Researcher: This site on Microbispora phosphoglycerate mixes hydrophobic patches with charged side chains, so a binder must cover the former without stranding the latter.

The target sequence: MEEITAVRHGESTANAASARAVRDDLAVRIDGRDADIGLSGRGREQAAAVGHLLAGLPDDALPQSVWCSPYQRARLTWEIAREGLRAAGRPLPAERVDDRLRDRVLGVFELLTPRAIEERFPAERREMERIGLPFYRPPGGESFADVSVRIREVLDDAGTAEAGRRVLVVAHDAVVLLIRHVLGGGTPDDVGRIFGYGQVANGSISRWRRRGGRMDLVSFGDTGHLPPEIVT

The starting minibinder: MISYARRELRRLRRDPEFRRRVEAFLRRPRGPRAWRRFIRELVAEAARRGRFSEEEGRRLLQEVQWYLFINPRLVRVFLELLV

Predicted structure:
Amino acid sequence: MEEITAVRHGESTANAASARAVRDDLAVRIDGRDADIGLSGRGREQAAAVGHLLAGLPDDALPQSVWCSPYQRARLTWEIAREGLRAAGRPLPAERVDDRLRDRVLGVFELLTPRAIEERFPAERREMERIGLPFYRPPGGESFADVSVRIREVLDDAGTAEAGRRVLVVAHDAVVLLIRHVLGGGTPDDVGRIFGYGQVANGSISRWRRRGGRMDLVSFGDTGHLPPEIVT
Amino acid sequence: MISYARRELRRLRRDPEFRRRVEAFLRRPRGPRAWRRFIRELVAEAARRGRFSEEEGRRLLQEVQWYLFINPRLVRVFLELLV
Repeated sequence: MEEITAVRHGESTANAASARAVRDDLAVRIDGRDADIGLSGRGREQAAAVGHLLAGLPDDALPQSVWCSPYQRARLTWEIAREGLRAAGRPLPAERVDDRLRDRVLGVFELLTPRAIEERFPAERREMERIGLPFYRPPGGESFADVSVRIREVLDDAGTAEAGRRVLVVAHDAVVLLIRHVLGGGTPDDVGRIFGYGQVANGSISRWRRRGGRMDLVSFGDTGHLPPEIVT
Repeated sequence: MISYARRELRRLRRDPEFRRRVEAFLRRPRGPRAWRRFIRELVAEAARRGRFSEEEGRRLLQEVQWYLFINPRLVRVFLELLV
């Protein structure tokens, strides 16, 4: 790959509902299945802003291929951004969905607010505190270390399949953090370093450019294309 | 309703310096690293000056880590609710 641009999906309805539930101190489960959760109205605005940014790029900076998470919020983010390119008459990239770009799987915690998890699974909160943030696995779920392994695999495959090409990745905050970790020479054992990398806001853009045998970080979590009032 | 963390942190929540520093920090968007660093530094300073206990400081760090595990965006919401 000559370049990687990673986009975190726009705000999801689950993101918005979880924030409201925390403000109201509610122990709730958000309805639906995590993979099927769509975008909020603000999330659609963020996705449109990504499309506007891409449509304004010079021809030699446009993505040539898109690798997208199978999760609805990521697919919708790309679909909205793609419409911006189409409406501006820009060439569209080849599209791929790869399951390894899915969000960190939380198992029994999926769609539960923090208070709901605490009430239903108090022993698991104690286990997370004992094992530590990077390595704890919720039942049926993944640690950040687990996700780093599958992100390395997808990046290795993309490096072969997209040699010399500009690649757009549309995925999740955990995935963007772990792309930075893997491309920076990180391992599963030191994955806790990701908590020092900075914020990955909804609709933010992170970029890497090839320099010799490595991918150099150009920018991380950039929100300059987003109106300030919609940054989440 | 009041969360367990808000009840357990009553002395810290009443500290005007804690409130001022959290409010100042919240004026700008912050990433997970900035949250962890800010809380660790705040806790260490407060413990040295005797403003609140090491136990309260440790509890605050545990709550921040819990929200970071679940959804880092919620750390801001939690701290806003706390002050």

Modeller: Every structure and binding effect here is computed, not measured. Mutated residues are the binder's, and the partners they touch are the target's.

Researcher: Binder L74 rests against target S18, A19, V22 and P114, while F78 grazes V22. In which direction does L74->I + F78->M push binding?

Modeller: Downward, by prediction, and no reliable pose emerges. Isoleucine branches nearer the backbone and may fit this helical position poorly, but either mutation could be responsible.

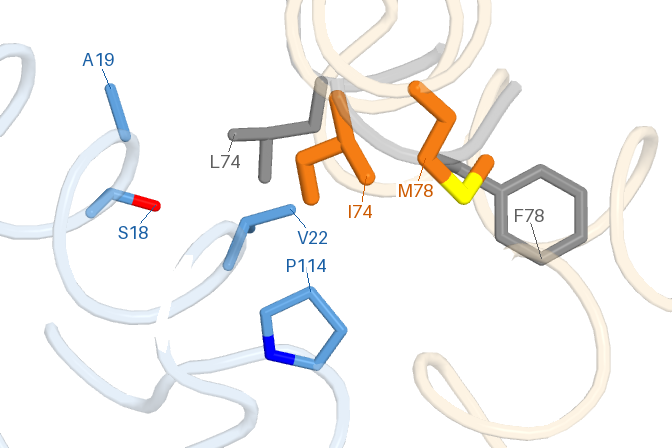
L74->I + F78->M near target S18, A19, V22 and P114, with old side chains gray, new ones orange and target residues blue. Dashes in these pictures mark polar contacts in a single prediction; only those that persist from model to model count as bonds in the text.

Researcher: R73 forms a salt bridge with E11, touches T232 and lies near the like-charged R42. Where, if anywhere, would R73->L move binding?

Modeller: Downward in the model, with placement uncertain. Leucine probably suits these charged surroundings less well.

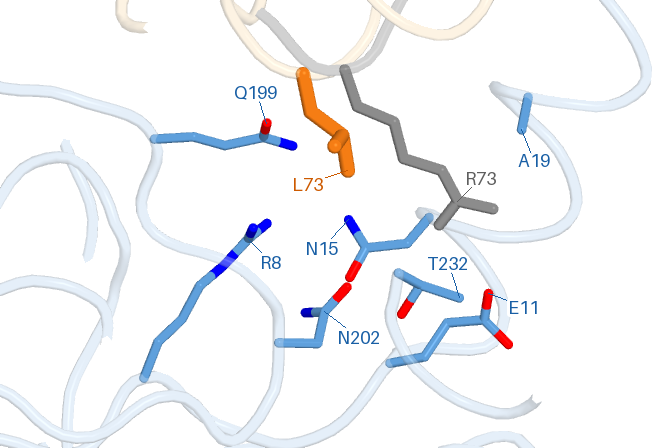
R73->L near target R8, E11 and T232.

Researcher: Say we put L74->N into the contact with A19 and V22. Gain, loss or no real change?

Modeller: A predicted loss, without a dependable pose. Burying a polar amide against those nonpolar residues is probably costly.

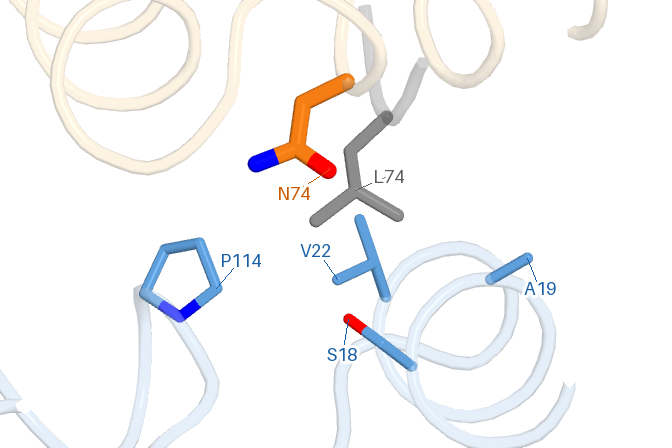
L74->N beside target S18, A19, V22 and P114.

Researcher: Y67, on the preceding helix, shares V22 and P114 with L74. Your verdict on Y67->K + L74->V: tighter, looser or the same?

Modeller: Looser, as modelled, and the geometry is unresolved. Both mutations plausibly reduce hydrophobic cover over one patch.

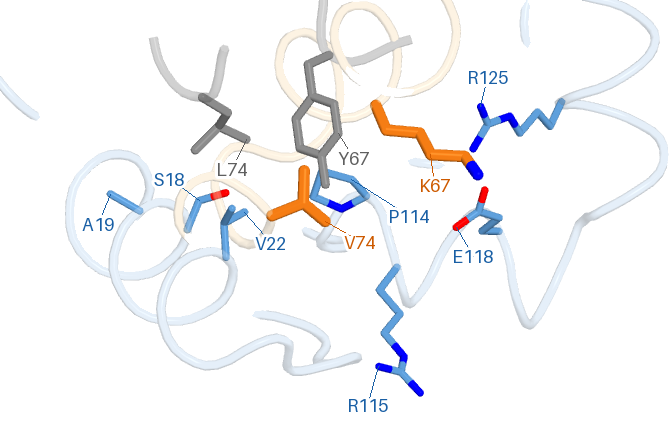
Y67->K + L74->V, overlaid on the earlier pose, near target V22, P114 and R115.

Researcher: W66 nestles among F109, I117, R125 and M128, while loop residue R30 brushes Q199. Does R30->L + W66->Q bind more or less avidly than the current lead?

Modeller: Less avidly, by prediction, with no trustworthy placement. I suspect the loss of tryptophan's broad ring, though that mutation is not isolated.

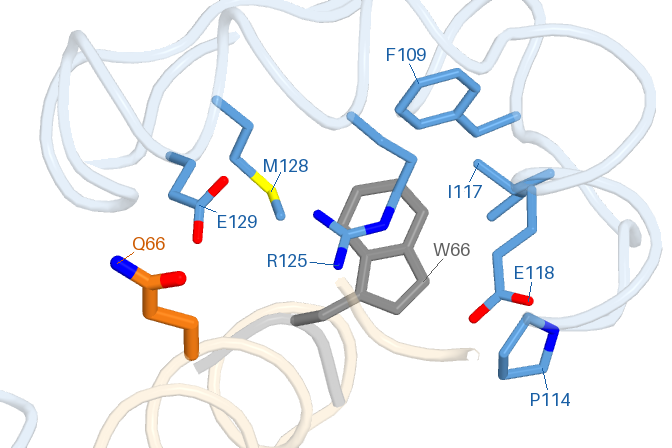
W66->Q among target F109, I117, R125 and M128.

Researcher: L68 only just reaches L133. Is L68->R bad news for binding?

Modeller: Yes, predicted binding suffers, and the pose is uncertain. A charge may be unwelcome beside that target leucine.

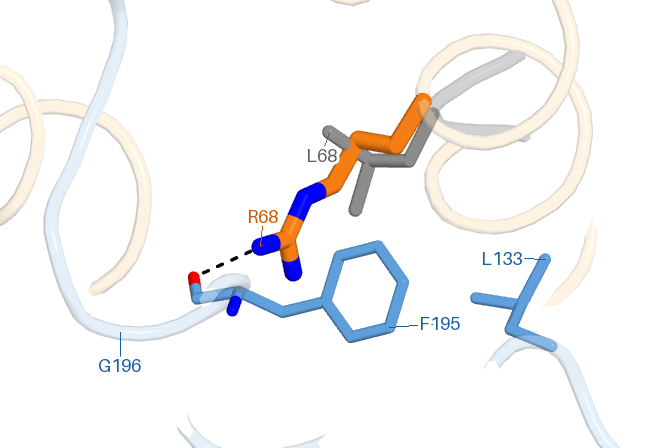
L68->R near target L133, F195 and G196.

Researcher: S3 skims D25 and R115, and R73 pairs with E11. Which way does S3->A + R73->V push binding?

Modeller: Downward in the prediction, leaving no reliable contacts to inspect. Removing the arginine may hurt again, though alanine could contribute.

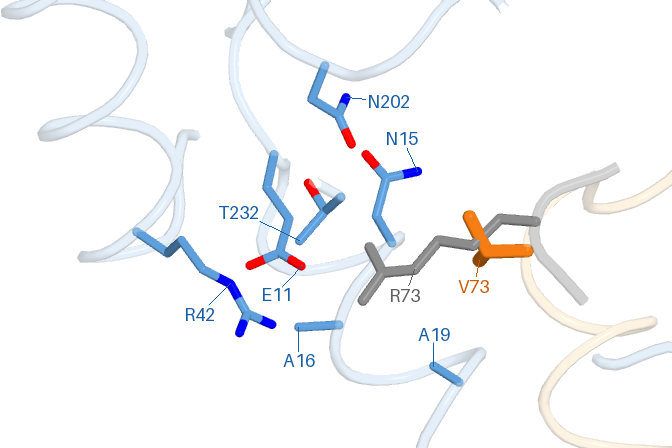
R73->V, overlaid on the earlier pose, near target E11, R42 and T232.

Researcher: E63 pairs with R125 but sits near the like-charged E118, and L74 covers V22. Would E63->L + L74->N move binding?

Modeller: Downward, as computed, with no settled pose. L74->N is unfavorable alone, so this says little about position 63.

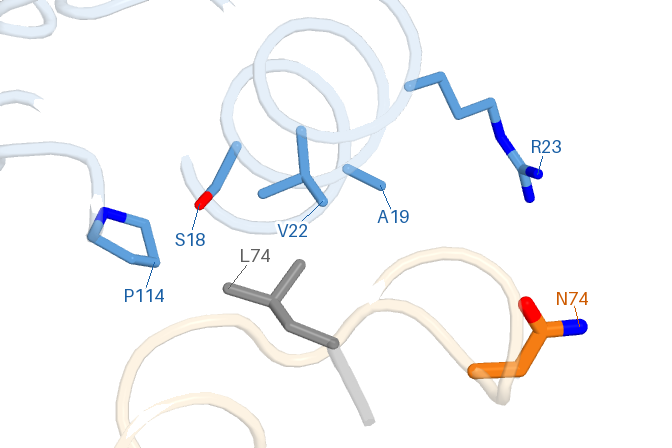
L74->N, overlaid on the earlier pose, beside target A19, V22 and P114.

Researcher: I2 grazes D25, and W66 lies against the F109 patch. Say we introduce I2->N + W66->Y: gain, loss or neither?

Modeller: A modelled loss, with uncertain docking. Tyrosine is aromatic too, but may cover too little surface.

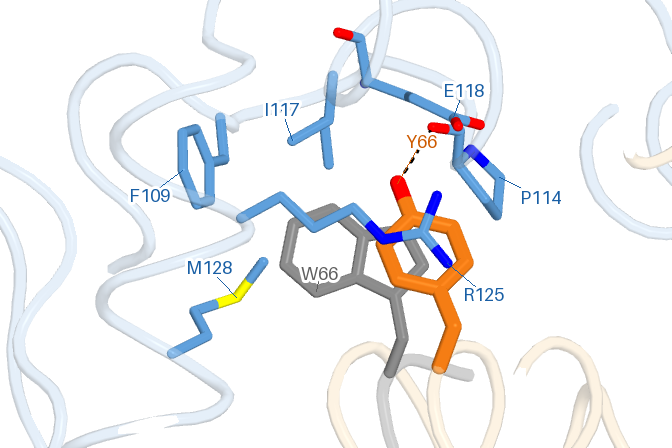
W66->Y among target F109, I117, R125 and M128.

Researcher: Loop residue G31 brushes G198 and Q199, while E80 forms a salt bridge with R23. Your verdict on G31->S + E80->V?

Modeller: Looser, by prediction, and without a credible pose. Losing the salt bridge is one possible cause, but the two effects are entangled.

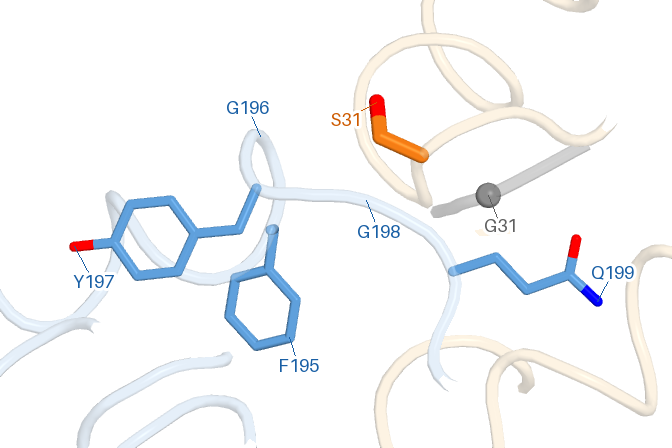
G31->S near target G196, G198 and Q199.

Researcher: Back to I2, by D25, and W66, on the F109 patch. Does I2->L + W66->Y bind more or less avidly?

Modeller: Less avidly in the model, again with placement unresolved. Both variants containing this tyrosine fall behind, which casts suspicion on it without isolating it.

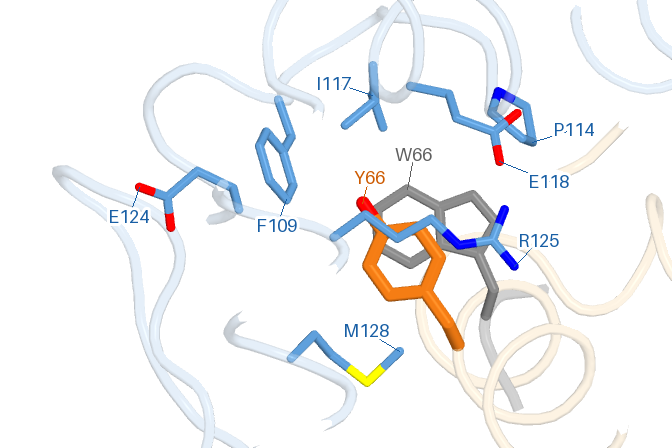
W66->Y, overlaid on the earlier pose, among target F109, I117 and M128.

Researcher: P32, at the start of a helix, lightly touches F195 and G198. Is P32->A bad news?

Modeller: No, predicted binding rises greatly, and this becomes the current lead. A32 rests on F195, and their backbones share a hydrogen bond. Alanine has the backbone NH that proline lacks, which likely explains the gain. Elsewhere, binder Q62 gains a hydrogen bond to R125 and E63 a salt bridge to R115, while I70 leaves P114.

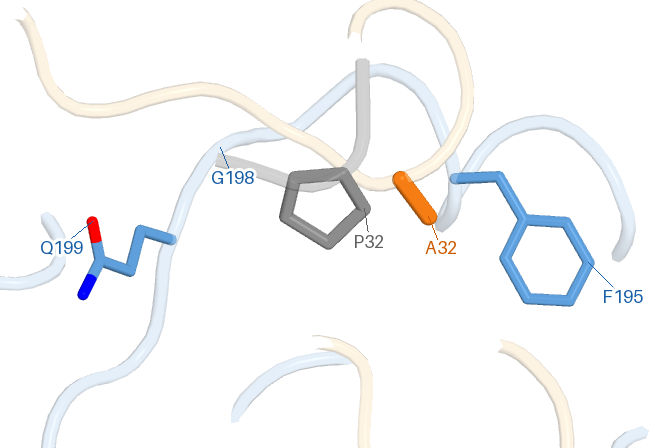
P32->A beside target F195, G198 and Q199.

Researcher: In this lead, R30 skims G198 and Q199, and L74 touches S18, V22 and P114. Which way does R30->H + L74->H push binding?

Modeller: Sharply downward, by prediction. H30's backbone hydrogen-bonds to Q199 and H74 bonds to S18, but binder Q62 loses its bonds to R125 and E129. Those losses, or added polarity beside target V22, may outweigh the new bonds.

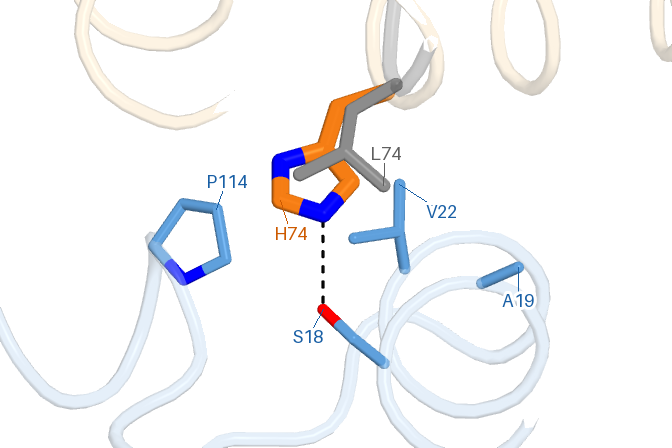
L74->H beside target S18, A19, V22 and P114.

Researcher: R33 hydrogen-bonds to the backbones of G192 and F195 and lies against F195 and G196. Where, if anywhere, would R33->D move binding?

Modeller: Downward, as modelled. D33 keeps the F195 contacts but loses G192 and G196, probably because aspartate lacks arginine's reach and hydrogen-bond donors.

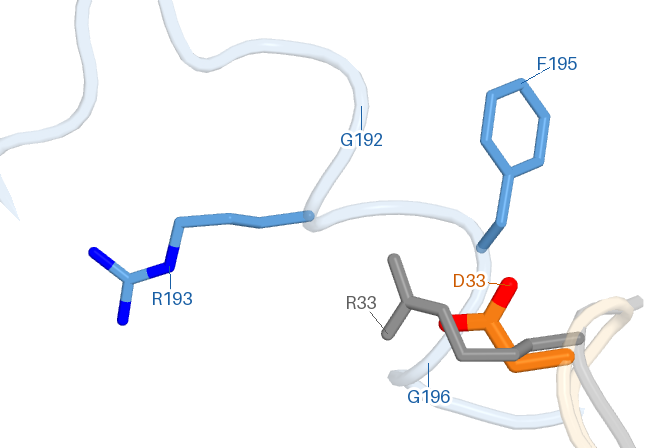
R33->D near target G192, R193, F195 and G196.

Researcher: S3 hydrogen-bonds to D25, while R6 forms a salt bridge with D25 and bonds to V22's backbone. Say we introduce S3->N + R6->Y: gain, loss or neither?

Modeller: A large predicted loss, with no dependable pose. Tyrosine cannot replace the charge pair, and together the mutations may unmoor the first helix.

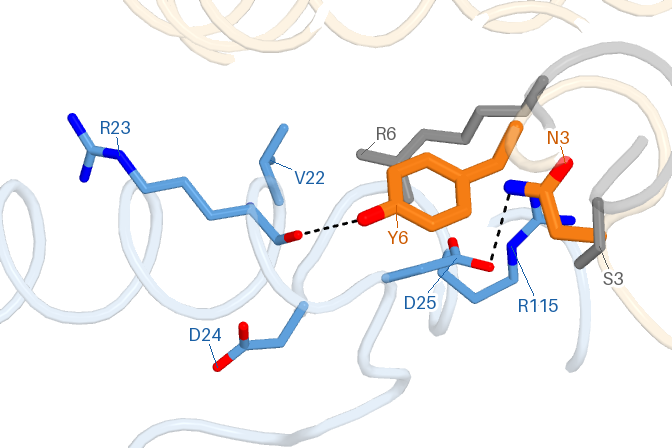
S3->N + R6->Y near target V22, D25 and R115.

Researcher: G31 grazes F195, G198 and Q199. F69 bonds through its backbone to R104 and sits among L106, F109, M128, L133, Y136, P138 and F144. Your verdict on G31->S + F69->L?

Modeller: Tighter, by prediction, so both join A32 in the current lead. S31 touches G196, while L69 keeps the R104 bond and contacts F109, M128, L133 and Y136. Binder R73 trades its E11 bridge and proximity to R42 for contact with A201. Serine may steady the loop, or leucine may fit more comfortably, but neither can take sole credit.

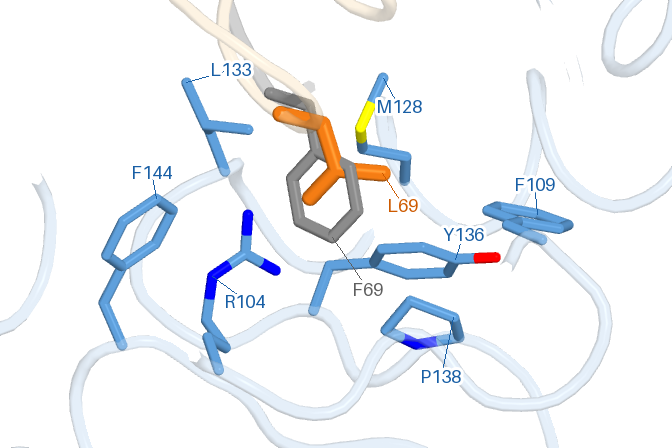
F69->L among target R104, F109, M128, L133 and Y136.

Researcher: R33 still holds G192 and F195. With R33->D on this new lead, is binding more or less avid?

Modeller: About equally avid in the model, so R33 stays. This time D33 touches G196 and hydrogen-bonds to its backbone while keeping F195, perhaps offsetting the lost G192 bond.

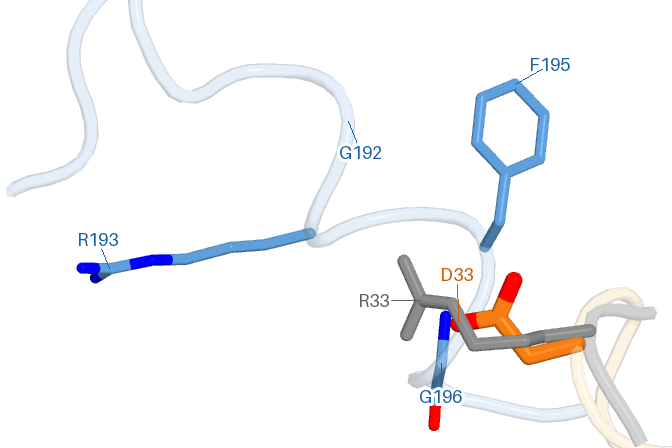
R33->D beside target G192, R193, F195 and G196.

Researcher: Q65 leans on M128. Is Q65->A bad news?

Modeller: Yes, predicted binding suffers. A65 scarcely reaches M128 and L133, suggesting that glutamine's length supplies useful packing. Binder R6 also loses its bond to R23's backbone.

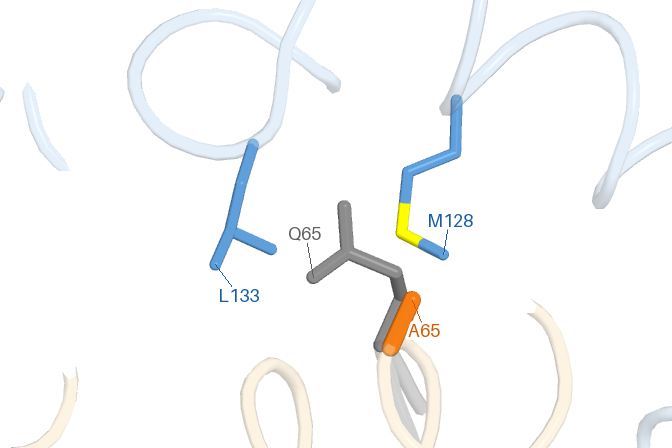
Q65->A near target M128 and L133.

Researcher: Which design comes out best overall?

Modeller: The one carrying G31->S + P32->A + F69->L, with a confidently modelled interface and far better predicted binding than the start.

Its sequence: MISYARRELRRLRRDPEFRRRVEAFLRRPRSARAWRRFIRELVAEAARRGRFSEEEGRRLLQEVQWYLLINPRLVRVFLELLV

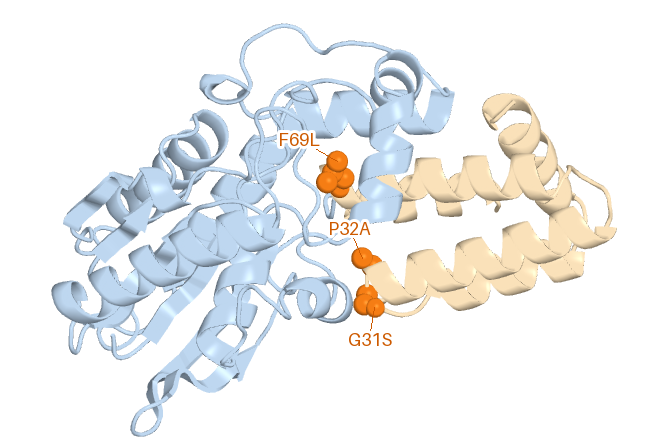
The final complex, with the target pale blue, the binder pale orange and side chains differing from the start as orange spheres.

Researcher: What does this target want from a binder?

Modeller: The predictions favor a hydrophobic core on the binder: tryptophan at 66 and leucine at 69 against target F109 and M128, with tyrosine at 67 and leucine at 74 over target V22. The clearest single gain comes from alanine at 32, whose backbone can bond to target F195. Around that core, they favor keeping binder S3 and R6 to engage D25, Q65 to reach M128, and arginine at 73, although its salt bridge appears dispensable.

They argue against proline at 32, arginine at 68, aliphatic replacements at 73 and polar ones at 74. Smaller side chains at 66 also look unfavorable, though that evidence comes only from paired mutations.